Researcher: The target is phosphomannomutase from Halorubraceae: MTALVAAEGSLAEQVASVTTYPIQRRSIEADDKAAVMERVAETLRDAYDDVTAIDGVRVSTADGWALVRPSGTQPLIRITAEAKTESTADDLLAATVDRVEAARE

The starting design is an 88-residue minibinder: NNNGEVLSPAAREARRIRRMVRAIREALRRLRAGEGTIEQVVEAVYFKMAAEADDEAERLENEDLEPNVSLGHLQDLVRLAAAEEAAQ

Where do they meet?

Modeller: The target offers a hydrophobic helical patch around L11 and V15, a loop from V18 to Y21, and strands bearing W65, E82 and several arginines. Structures and outcomes here are computed, not measured, with each mutation judged by its predicted interface. Mutated residues are always the binder's, and the partners they touch are the target's.

Researcher: What does L71T do in the first round?

Modeller: L71, in helix 3, rests against W65, and its backbone hydrogen-bonds to E82. The mutant is a poorer predicted binder than the start. It cannot be placed reliably, but threonine may be too short and polar here.

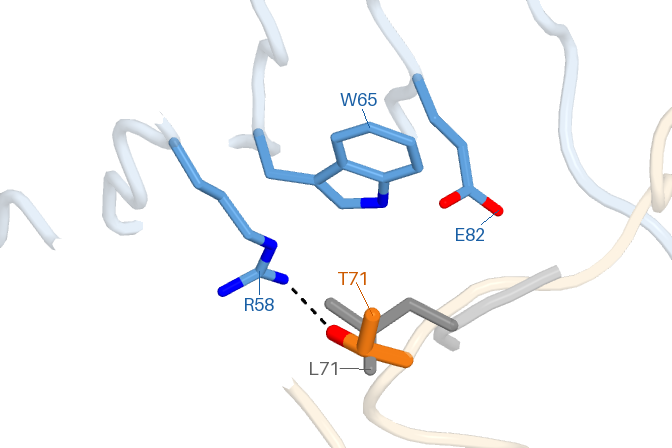
L71T near R58, W65 and E82, with the old side chain gray, the new one orange and target residues blue. Throughout, dashed lines are the polar contacts of just the one model drawn; a bond that most other predictions lack is treated as absent in the text.

Researcher: And G72K next door?

Modeller: The glycine only grazes Y21 and E82. Lysine is predicted to be tolerated, lying against Y21 without evident benefit. The start remains the running best.

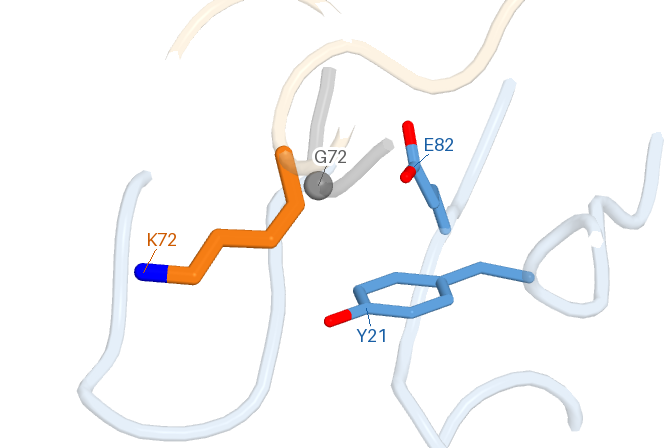
G72K beside target Y21 and E82.

Researcher: E13Q with Y46Q?

Modeller: E13 in helix 1 has no lasting partner, while Y46 in helix 2 leans on W65. The predicted effect is neutral. Q13 brushes A16, and Q46 keeps W65 while hydrogen-bonding to R58, perhaps offsetting binder D55's lost salt bridge to R69.

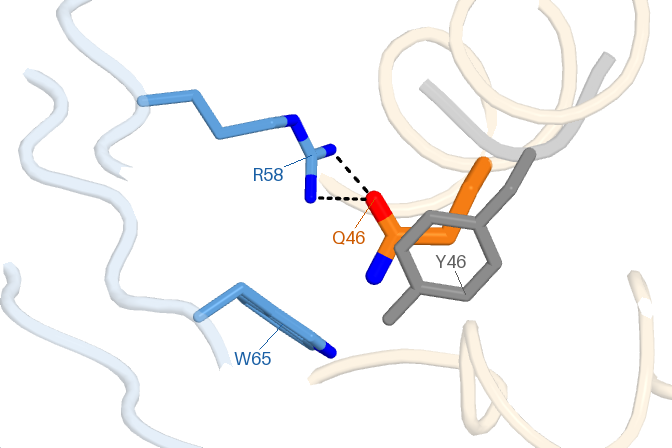
Y46Q beside target R58 and W65.

Researcher: What about E66K?

Modeller: E66, in the loop before helix 3, skims target R25. The predicted effect is positive, making this the running best. Lysine lies against that arginine despite their like charges, so the benefit may be indirect: binder E58 gains a salt bridge to R78.

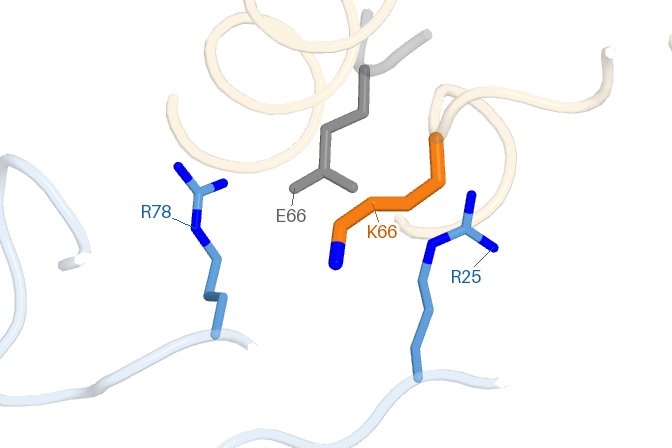
E66K beside target R25 and R78.

Researcher: I17V, P67F, N68L and S70R together?

Modeller: I17 in helix 1 covers A12, V15 and A16. In the loop, P67's backbone hydrogen-bonds to target R25, N68 grazes T20, and S70 touches T20 and Y21 and bonds to E82. The set is predicted to be very damaging. No reliable placement emerges; bulkier residues may distort the loop, but no single mutation can be blamed.

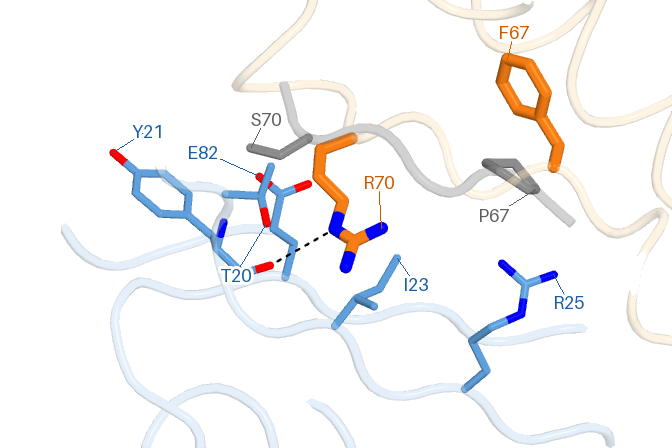
S70R and P67F near target Y21, R25 and E82.

Researcher: How does H73Q fare?

Modeller: H73 in helix 3 lies along T19, T20 and Y21, hydrogen-bonding to T19's backbone. The mutant is a better predicted binder and becomes the running best. Glutamine bonds to the backbones of V15 and V18, so its flexible amide probably suits the end of the target helix.

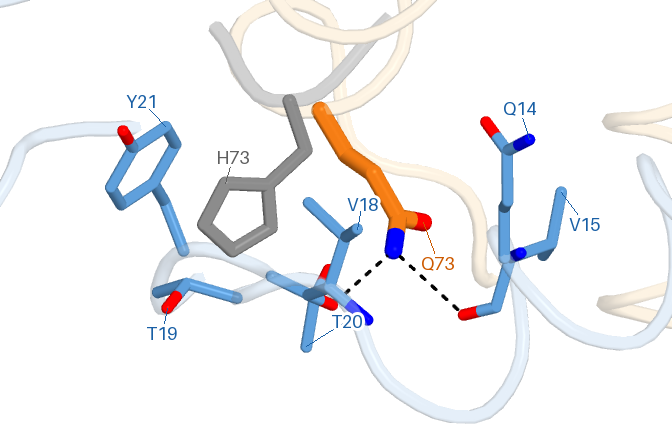
H73Q near target V15, V18, T19 and T20.

Researcher: M20Y, Y46V, G72Y and L77T?

Modeller: M20 touches V15, Y46 touches W65, binder G72's backbone bonds to E82, and L77 covers V15 and V18. This is expected to be a much weaker binder. Y20 retains V15 and Y72 spreads over Y21 and E82 through K84, but V46 scarcely reaches W65 and T77 disengages. Lost hydrophobic coverage may be responsible.

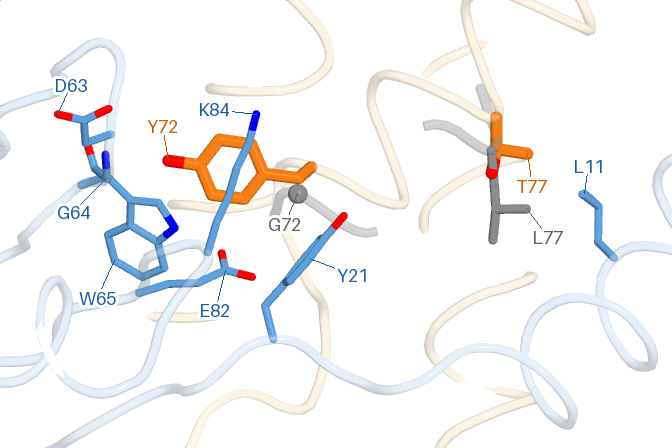
G72Y and L77T near target L11, Y21, W65 and E82.

Researcher: R16L with R25Y, both in helix 1?

Modeller: R16 hydrogen-bonds to V15's backbone, and binder R25 forms a salt bridge with E8. The predicted effect is negative. L16 has no stable partner and Y25 merely brushes L11, so either lost polar link could matter.

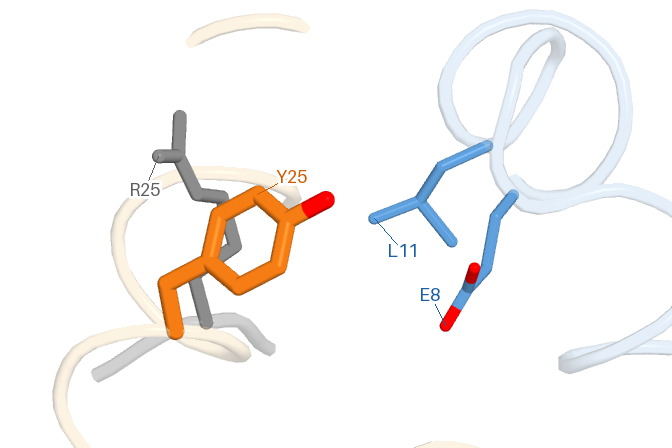
R25Y beside target E8 and L11.

Researcher: And R16I alone?

Modeller: This replaces the same arginine bonded to V15, and gives a far poorer predicted binder. Isoleucine makes no lasting contact, and its side chain cannot donate a hydrogen bond, suggesting that bond matters.

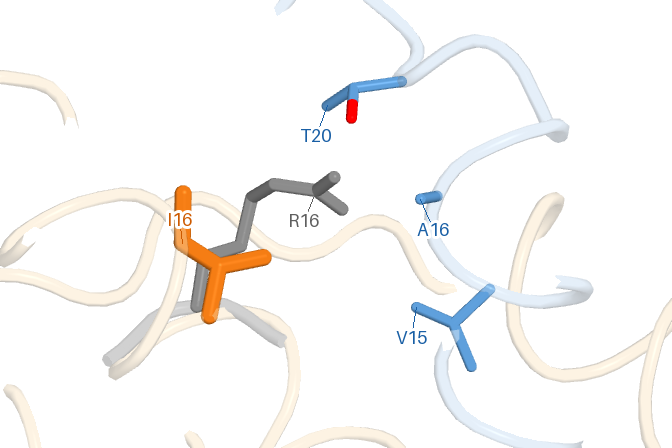
R16I near target V15, A16 and T20.

Researcher: What about G72Y with A81R?

Modeller: Both sit in helix 3, where the glycine's backbone bonds to E82 and A81 grazes L4. The pair is predicted to be advantageous and becomes the running best. Y72 keeps that bond, nestles among Y21, W65 and E82 through K84, and hydrogen-bonds to G64's backbone, while R81 reaches L11. Either may help by filling space, and the earlier setback involving G72Y probably reflects its companions.

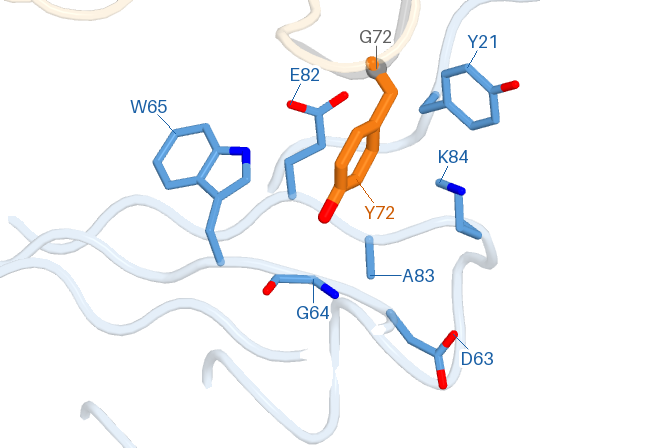
G72Y among target Y21, G64, W65 and E82.

Researcher: E43M, F47H, E58S and E84Y?

Modeller: In helix 2, E43 pairs with R58, F47 covers R58, W65 and L67, and E58 bonds to S71, T73 and R78. E84 in helix 3 skims Q14. The predicted effect is strongly negative. M43 touches R58, H47 bonds to I54's backbone but leaves W65, S58 bonds to Q74 and R78, and Y84 meets L4. These apparently cannot replace the lost salt bridges and aromatic packing.

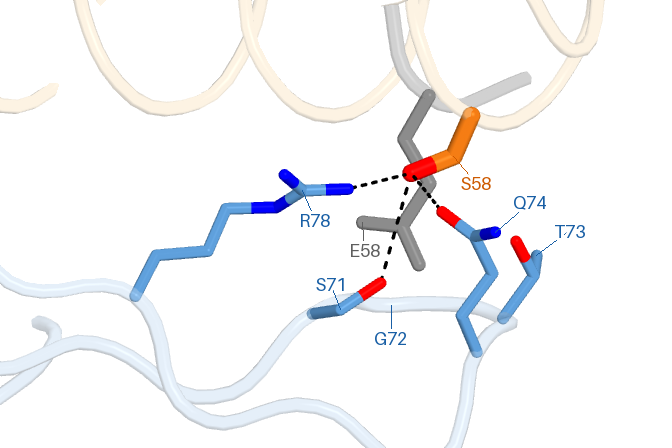
E58S near target S71, T73, Q74 and R78.

Researcher: F47W, A50L, A51K and K66R?

Modeller: F47 covers that same patch, A50 has no steady partner, A51 grazes D55 and R69, and K66 sits near R78. This is expected to be a stronger binder and becomes the running best. W47 and L50 both contact W65, K51 meets D55, R66 lies against R78, and binder E63 gains a salt bridge to R78. Fuller packing plausibly helps, though the credit cannot be divided.

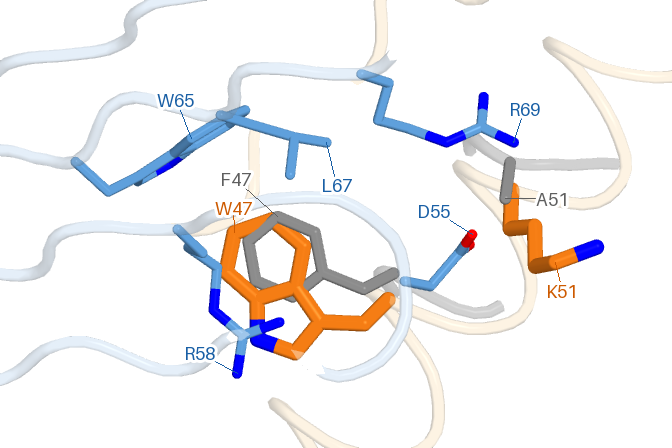
F47W and A51K near target D55, R58 and W65.

Researcher: What does E84Q do?

Modeller: E84 now has no persistent contact. The mutation is predicted to be tolerated but is not kept. Glutamine is equally unengaged, which probably explains the indifference.

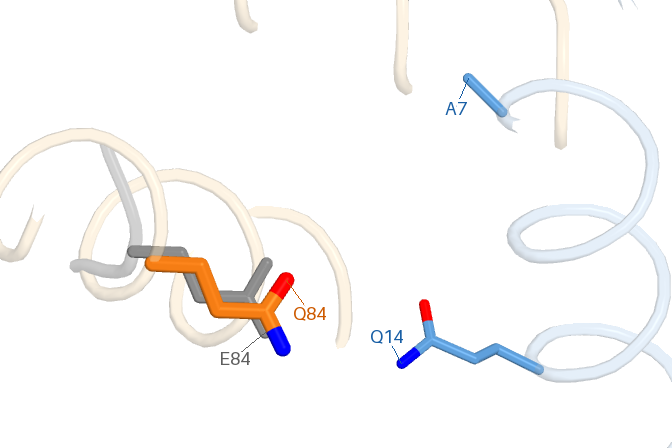
E84Q near target A7 and Q14.

Researcher: I24T, W47F, Q73E and R79E?

Modeller: I24 touches L11, W47 covers R58 and W65, Q73 bonds to V15 and V18, and R79 is free. The combination is predicted to be damaging. T24 and F47 keep those partners and E79 stays free, but E73 only rests on V18. Glutamate cannot donate glutamine's hydrogen bonds, a plausible cause that this round does not isolate.

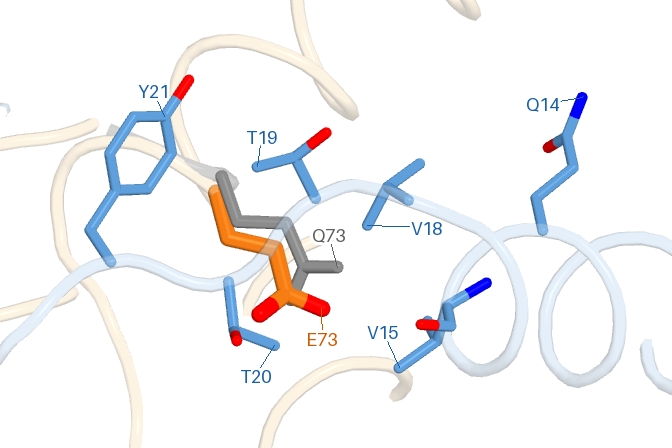
Q73E near target V15, V18 and T19.

Researcher: And S70G?

Modeller: This loop serine hydrogen-bonds to E82. Predicted binding is about unchanged, so the running best stands. Glycine only brushes I23 and E82, but binder L71 regains contact with W65, possibly compensating.

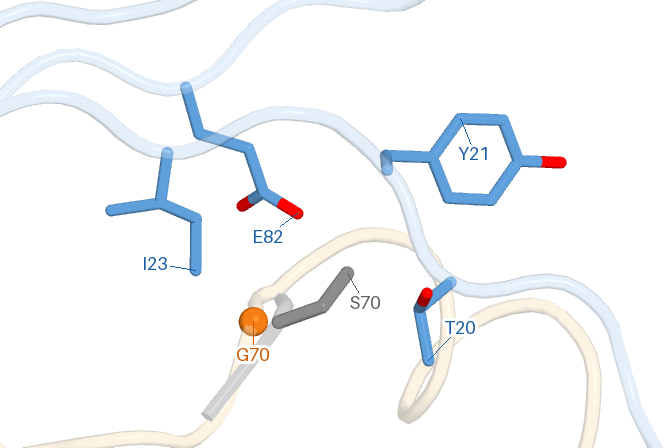
S70G near target I23 and E82.

Researcher: E43F with E63M?

Modeller: E43 now hardly reaches R58, while loop residue E63 pairs with R78. The result is a far poorer predicted binder. F43 lies against R58, M63 loses contact, and binder W47 leaves W65. Removing acids beside an arginine-rich surface may be the cost.

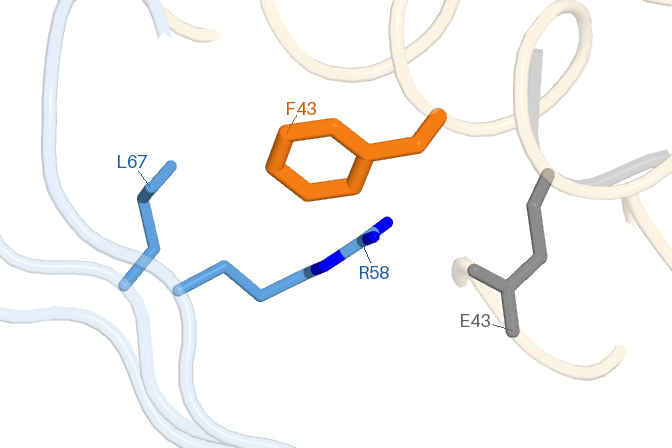
E43F near target R58 and L67.

Researcher: How about R66Y?

Modeller: R66 lies against the like-charged R78. The predicted effect is neutral, and arginine stays. Tyrosine touches target R25 and hydrogen-bonds to R78; the contacts do not explain why this brings no gain.

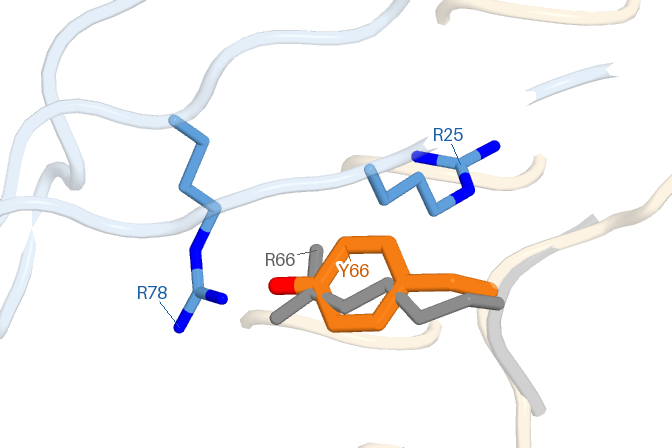
R66Y beside target R25 and R78.

Researcher: And Y72W?

Modeller: Y72 sits among Y21, W65 and E82 through K84, bonded to G64's backbone. The mutant is expected to be a weaker binder. Tryptophan keeps most neighbours but loses W65 and the G64 bond, suggesting that tyrosine's shape and hydroxyl fit better.

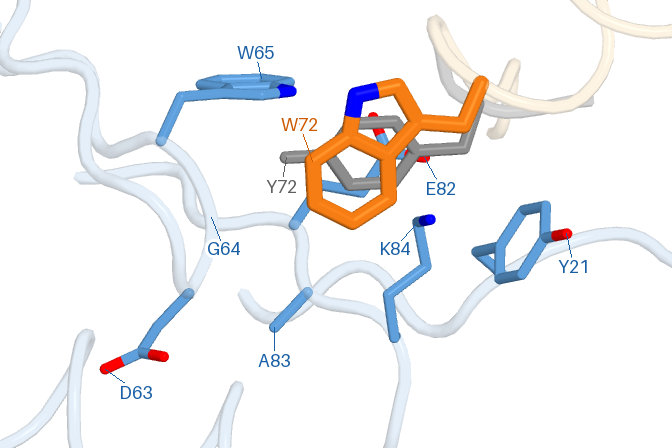
Y72W among target Y21, G64, W65 and K84.

Researcher: Which design comes out best overall?

Modeller: The one carrying F47W, A50L, A51K, E66R, G72Y, H73Q and A81R. It is a far better predicted binder than the start, with a confidently modelled interface: NNNGEVLSPAAREARRIRRMVRAIREALRRLRAGEGTIEQVVEAVYWKMLKEADDEAERLENEDLRPNVSLYQLQDLVRLRAAEEAAQ

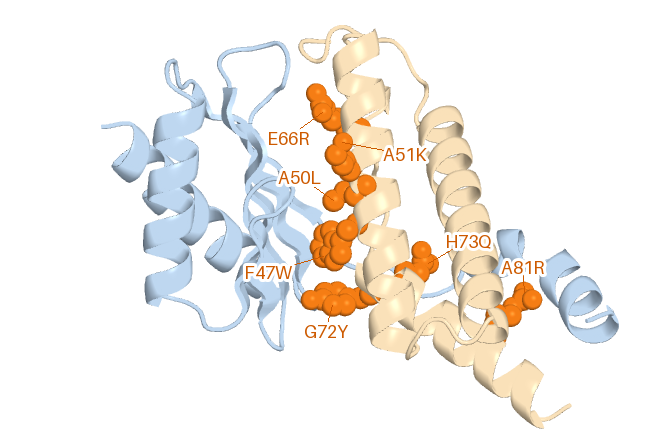
The final complex, with the target pale blue, the binder pale orange and side chains that differ from the start as orange spheres.

Researcher: So what does this target want from a binder?

Modeller: The predictions favor hydrophobic binder residues at 17, 20, 21, 24 and 77 over the target's L11 and V15 patch, and large nonpolar ones at 47 and 50 against W65. They favor hydrogen-bond donors, R16 and Q73, facing the backbone around V15, and tyrosine at 72 reaching G64. Binder acids D54, E58 and E63 complement the target's arginines, although position 66 does better with lysine than glutamate, and binder R25 pairs with E8.

Positions 70 and 84 allow some change. The predictions argue against threonine at 71, isoleucine at 16 and tryptophan in place of tyrosine at 72. Less certainly, since those mutations came in groups, they also argue against shrinking L77, putting an acid at 73 or removing the acids that face R78.